Researcher: The site on this actinomycete septum formation-related domain-containing protein mixes aspartates with aromatic and aliphatic side chains. How does an 84-residue minibinder satisfy both charged and greasy surface?

The target is: MRKLGVILMAAALLAAACGDDGPTRDPQGSIADTGAASVFSFRTGDCFDDPSGDQTEVAELSAVPCTEPHDNEIYFTFDLPDGDFPGQDSIVSSASDACLGEVFSAYVGIAYDQSALDVFPVTPTETSWAGGDRTVYCALYNLDLSKLTGSARGTGW

The starting binder is: DLEEELARLLFSRSGSSVVNAREFVAFVRSVLSSNEAFLRLRMGGRELFRKKKEKGEPIEITREEFIQILRDNADALKDVREVR

Folding the sequences together gives this model.
Amino acid sequence: MRKLGVILMAAALLAAACGDDGPTRDPQGSIADTGAASVFSFRTGDCFDDPSGDQTEVAELSAVPCTEPHDNEIYFTFDLPDGDFPGQDSIVSSASDACLGEVFSAYVGIAYDQSALDVFPVTPTETSWAGGDRTVYCALYNLDLSKLTGSARGTGW
Amino acid sequence: DLEEELARLLFSRSGSSVVNAREFVAFVRSVLSSNEAFLRLRMGGRELFRKKKEKGEPIEITREEFIQILRDNADALKDVREVR
């Protein structure tokens, strides 16, 4: 299932990416301006929009301040263990258990089964894994795909 | 076959030729036993809904589209609960 949150890191020359590829942040660390940012620069609490078109692998996400209308919010992150690439099925299984588990209610304030929100994981690909990527993001969005405004943290949505 | 049986259950319960995202997710949650299987099928639904949103179409699933989501994700159906 290559379409389930698979992220391809562009085979970028690391020196060529020497600029600011993270989002602009305020002094509190929150995303301050809308714009494309490296998929590897996001944190729990960050908001972003869906890419246009058919997307299975991405190198950048469209960062959005959570105070502005947005599609998605990251509510949990974790790293998979170092080692050989565990296989996409193993990654999706680990991501599914984490993202649908207790971390959702801890962040949002209501159980997943009672929420108006839904979730998806953003996971390493074999290519990004070879480059050192180990991070899974759990992202939430409105089940009906309408935009969210404000952070979902503690809202009970 | 299993896909057709699941579609029959969902669409007879709905009483409609289409179901919305909540009906789809609730049904899939009710018939699958694992988080991985649930997530796989639900992501198929999300992909369809994103395409419909881009086209300005209603966010809803027909019987044919539901069956196609199941067939595109047939490995997840190994985790179907015993239907009561």

Modeller: It approaches mainly with its third helix, helped by its second. Every structure and binding verdict here comes from computation, not experiment. Changes are always to the binder, and the residues they touch are the target's.

Researcher: The first trial is N35M+L39K+D75S. N35 rests on target S96 and L100, L39 on S96 and P121, and D75 grazes M1.

Modeller: This is expected to reduce affinity sharply, and no reliable pose emerges. Burying a lysine's charge where leucine sat may be responsible.

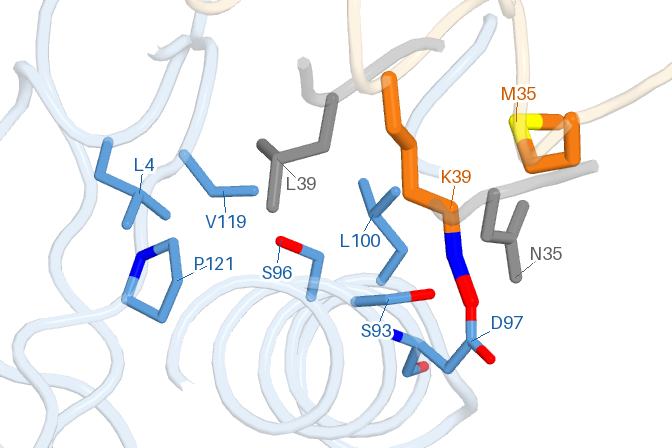
L39K and N35M near target S96, L100 and P121, with old side chains gray, new ones orange and target residues blue. Dashes in these pictures mark polar contacts in a single prediction; some don't hold up in repeat predictions, and the text doesn't count them.

Researcher: What about A21R+F38A+R40H? A21 touches target L143, F38 covers L100 and Y112, and R40 pairs with D89 beside M1 and L4.

Modeller: Affinity is expected to fall. R21 gains a salt bridge to D118, but A38 loses contact and H40 touches only V92. Binder R29 also loses its D113 bridge, so the losses seem to outweigh the gain.

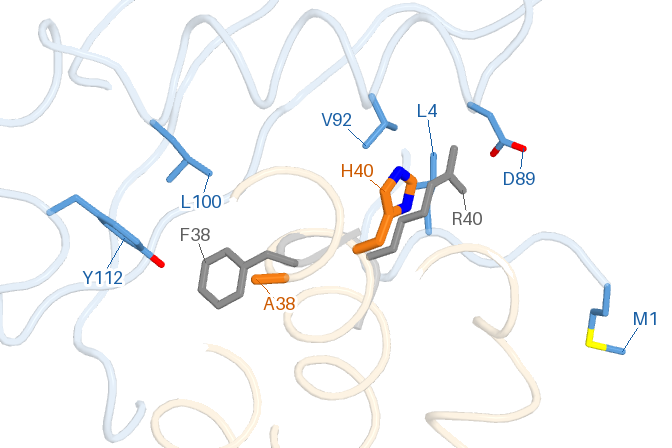
R40H and F38A near target D89, V92, L100 and Y112.

Researcher: And R50Y+K53V+N73I? R50 bridges to target D50 and bonds to P51's backbone, K53 bonds to L145's backbone, and N73 has no lasting contact.

Modeller: A large drop in affinity is expected, with no trustworthy pose. Removing two cations from an acidic surface is a plausible cause.

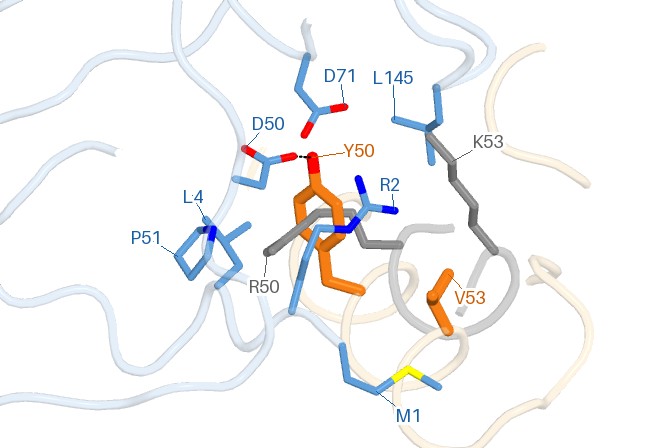
R50Y and K53V near target D50, P51 and L145.

Researcher: Next is M43P+E47I+E54R. M43 lies against target L4 and F120, E47 is near the like-charged D54, and E54 bonds to G53's backbone.

Modeller: These changes are expected to reduce affinity greatly. R54 pairs with target D54, but P43 loses contact. Proline lacks a backbone NH and probably disturbs the helix.

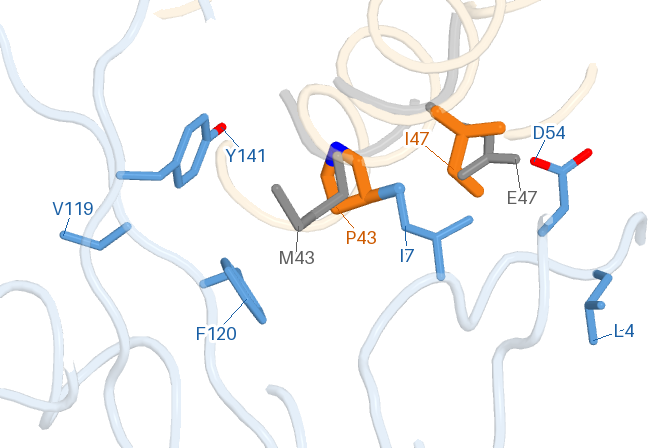
M43P and E47I near target D54 and F120.

Researcher: In V25L+R40E+E47A, V25 skims target Y112, D118 and L143, R40 pairs with D89, and E47 faces D54.

Modeller: The expected result is reduced affinity. L25 settles on L143 as binder R22 leaves it, E40 forfeits the bridge, and A47 loses contact. No single cause stands out.

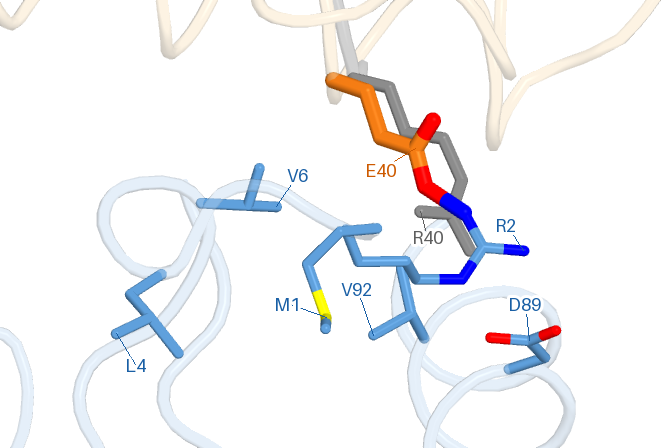
R40E near target D89 and V92.

Researcher: How does V28I+E36H+R42S fare? V28 has no stable contact, and E36 touches target S93 near D89. R42 bridges to D118 and bonds to Y112, Y141 and V119's backbone.

Modeller: It is expected to enhance affinity greatly and becomes the best design so far. H36 hydrogen-bonds to D89 and S96 and lies against V92 and S93. I28 stays off the target, and S42 only brushes D118. Replacing repulsion with hydrogen bonds probably helps, although the three changes aren't separated.

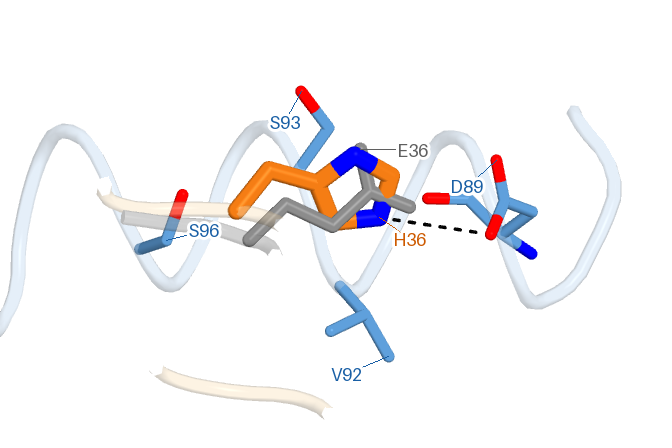
E36H near target D89, V92, S93 and S96.

Researcher: Building on that, take R46E+E47S+E54L. R46 pairs with target D50 and lies on F120 and Y141, E47 faces D54, and E54 contacts S52 and G53.

Modeller: Expect a steep reduction in affinity. E46 keeps only Y141, and binder H36 loses its bonds to D89. Reversing the charge near D50 likely costs more than removing E47's repulsion returns.

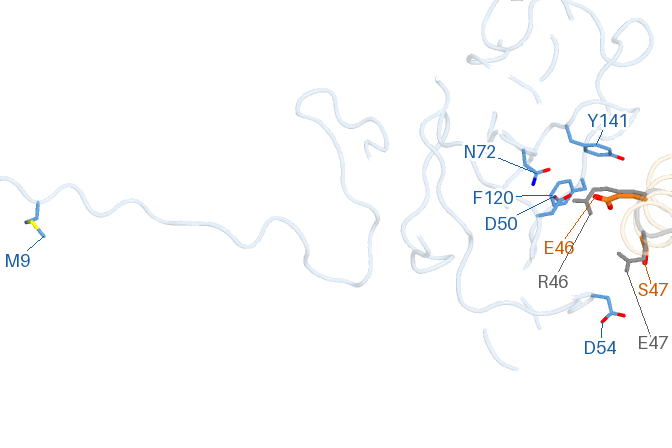
R46E and E47S near target D50, D54, F120 and Y141.

Researcher: Then A26R+F38T+A76Y? F38 now rests on target Y112, and neither alanine makes a consistent contact.

Modeller: This set is expected to enhance affinity, giving a new best design so far. T38 touches both L100 and Y112, Y76 lies against D89 and hydrogen-bonds to it, and R26 grazes D113 through A116. Binder R29 gains bonds to the Y112 and S115 backbones. Perhaps the smaller threonine lets it settle closer, but the credit is shared.

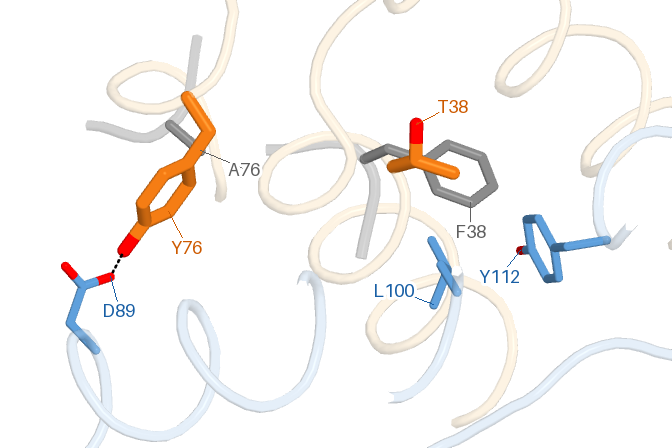
F38T and A76Y near target D89, L100 and Y112.

Researcher: From there, consider H36W+M43P+R50I. H36 contacts target V92, S93 and S96, M43 now touches V92 and P121, and R50 holds D50 and P51.

Modeller: Affinity is expected to drop heavily. The binder shifts, W36 and P43 lose contact, and I50 just reaches L145. Tryptophan's bulk, the helical proline and the missing bridge could each contribute.

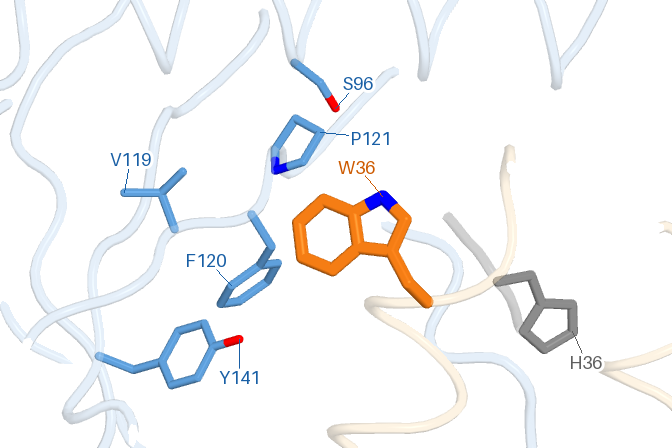
H36W near target S96, F120 and P121, with the old binder laid onto the new pose.

Researcher: What of R29F+R46V+Y76H? R29 now bonds to the target backbone at Y112, S115 and L117, lies on Y112 and D113, and pairs with D118. R46 contacts D50, F120 and Y141, and Y76 bonds to D89.

Modeller: Together they are expected to reduce affinity severely, and the pose moves. H76 still bonds to D89, but F29 merely leans on Y112 and D113, and V46 on Y141. Both arginines' polar contacts vanish, which probably explains it.

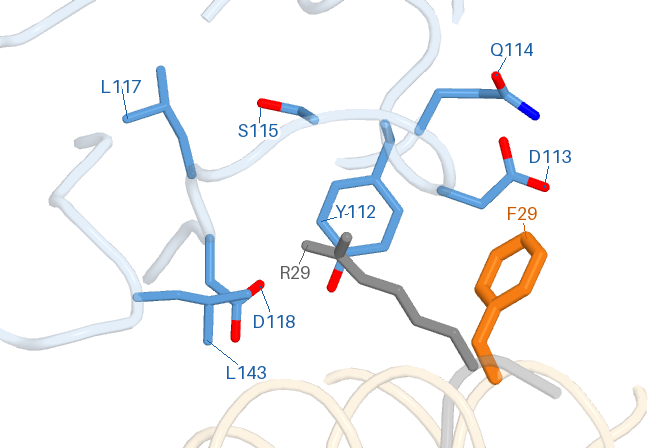
R29F near target Y112, D113, S115, L117 and D118.

Researcher: R29H+L39S+Y76N alters the same R29 network and Y76 bond, plus L39, nestled among target V92, A95, S96 and P121.

Modeller: Much lower affinity is expected. In a displaced pose, H29 bonds only to Y112, S39 bonds to S96, and N76 loses D89. These isolated hydrogen bonds apparently cannot replace arginine's network and leucine's nonpolar fit.

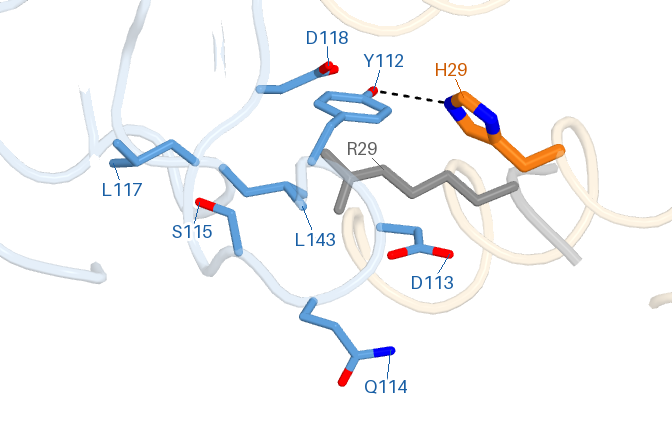
R29H near target Y112, S115, L117 and D118.

Researcher: Now T38R+S42R+E47I. T38 touches target L100 and Y112, S42 now hydrogen-bonds to D118, and E47 remains near D54.

Modeller: The trial is expected to reduce affinity by a wide margin. R38 pairs with D113 and R42 with D118, but binder R29 loses its D118 bridge. The added arginines may crowd R29 and compete for its partner.

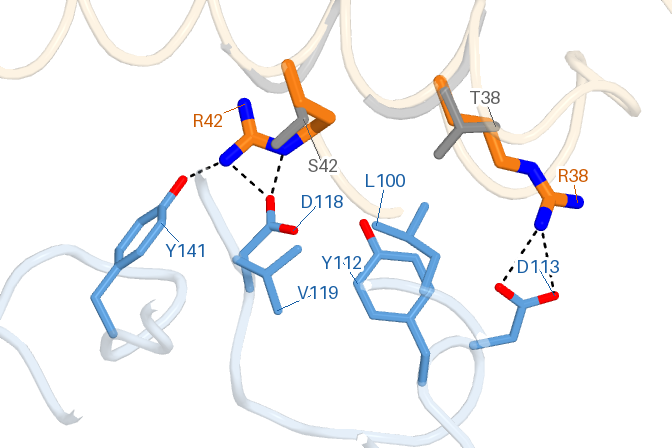
S42R and T38R near target L100, Y112, D113 and D118.

Researcher: And R26A+R40E+K51N? R26 skims target D113 through A116, R40 contacts D89 and V92, and K51 brushes D54.

Modeller: Affinity is expected to stay about the same, so the best design so far stands. A26 loses contact, N51 still brushes D54, and E40 keeps V92 while facing D89's like charge. The R40 bridge therefore seems dispensable here.

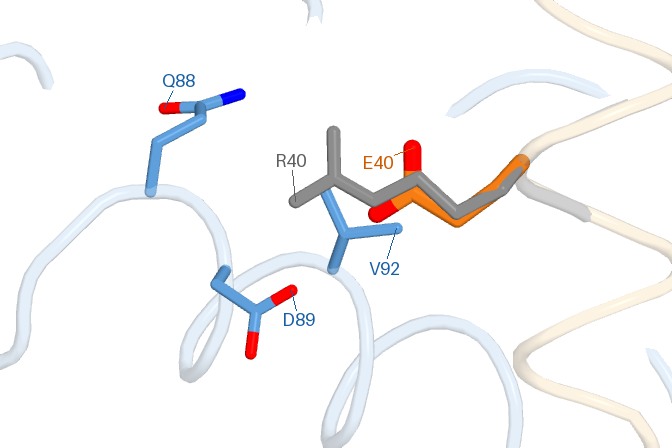
R40E near target Q88, D89 and V92.

Researcher: Take R29S+R40K+K53L. R29 holds the target backbone and D118, R40 pairs with D89, and K53 now bridges to D71 while bonding to L145's backbone.

Modeller: A major loss of affinity is expected. The binder slides, S29 hardly reaches Y112 and D113, K40 loses contact, and L53 only rests on L145. Given the tolerance for R40E in the previous trial, positions 29 and 53 are likelier causes.

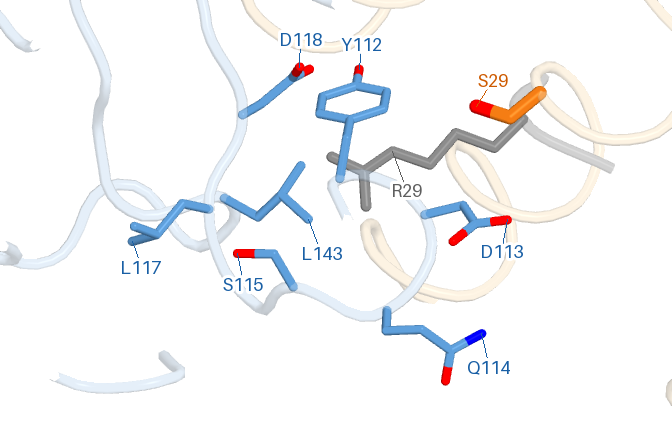
R29S near target Y112, D113 and D118.

Researcher: What happens with R29Y+L39Q+R40V? These replace R29's backbone and D118 bonds, L39's fit against target V92 and P121, and R40's D89 bridge.

Modeller: They are expected to reduce affinity drastically, leaving no dependable pose. Presumably tyrosine cannot reproduce arginine's bonds, and glutamine is too polar for leucine's place.

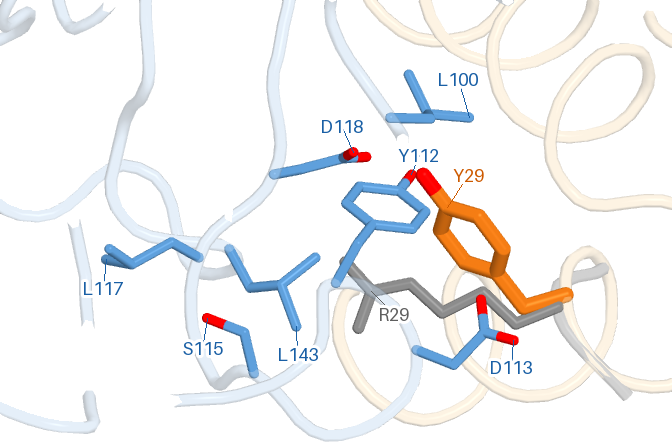
R29Y near target Y112, S115, L117 and D118, with the variant laid onto the earlier design's pose.

Researcher: How about R40F+K53R+Y76I? R40 and Y76 both engage target D89, and K53 holds D71 and L145.

Modeller: Affinity is expected to fall far, and the placement is too uncertain to read contacts. R53 preserves the charge, so stripping both polar partners from D89 may matter more.

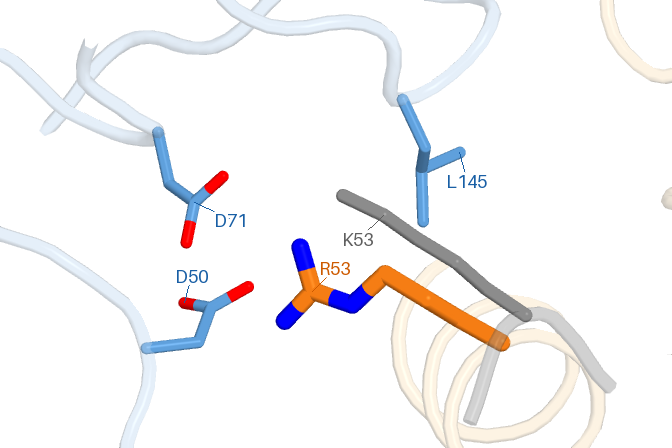
K53R near target D50, D71 and L145, with the variant laid onto the earlier design's pose.

Researcher: And R29W+T38L+F49W? R29 grips the target backbone and D118, T38 touches L100 and Y112, and F49 rests on L145.

Modeller: This is expected to reduce affinity substantially. The pose shifts, W49 keeps L145, and L38 scarcely touches its neighbours. W29 lies on Y112 and D113 without hydrogen bonds, again suggesting that bulk cannot substitute for arginine's donors.

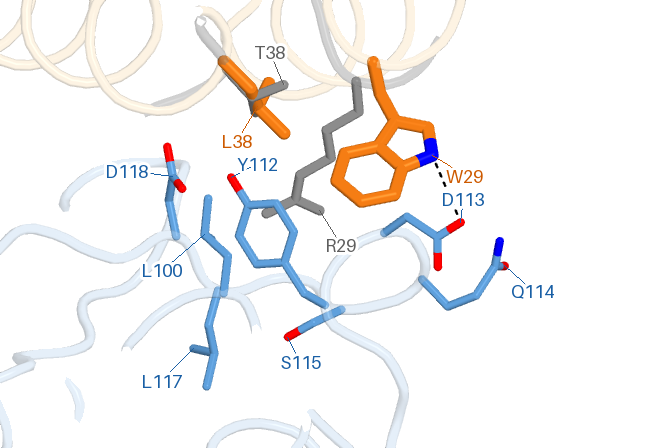
R29W and T38L near target L100, Y112, D113 and D118.

Researcher: Which design is best overall?

Modeller: The one carrying V28I+E36H+R42S and A26R+F38T+A76Y. Its modelled interface is confident, and it is expected to enhance affinity greatly over the start.

Its sequence is: DLEEELARLLFSRSGSSVVNAREFVRFIRSVLSSNHATLRLSMGGRELFRKKKEKGEPIEITREEFIQILRDNADYLKDVREVR

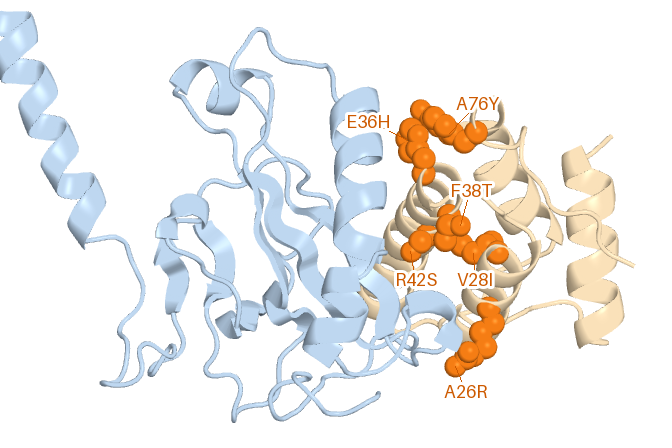
The final complex, with the target pale blue, the binder pale orange and side chains that differ from the start as orange spheres.

Researcher: So what does this target want?

Modeller: The predictions favor arginine at binder position 29, bonding to the target backbone and D118, with compact neighbours such as T38 and S42. They favor nonpolar L39 and M43 against target V92 and P121. Near target D89, they prefer binder H36 and Y76, both able to donate hydrogen bonds. Binder R46 and R50 suit target D50, and K53 suits D71, while positions 26, 40 and 51 appear more forgiving.

Since changes came in groups, each preference is an inference. The predictions argue against replacing R29, putting polar groups at 39 or proline at 43, removing the cations facing target D50 and D71, and adding arginines that compete with R29.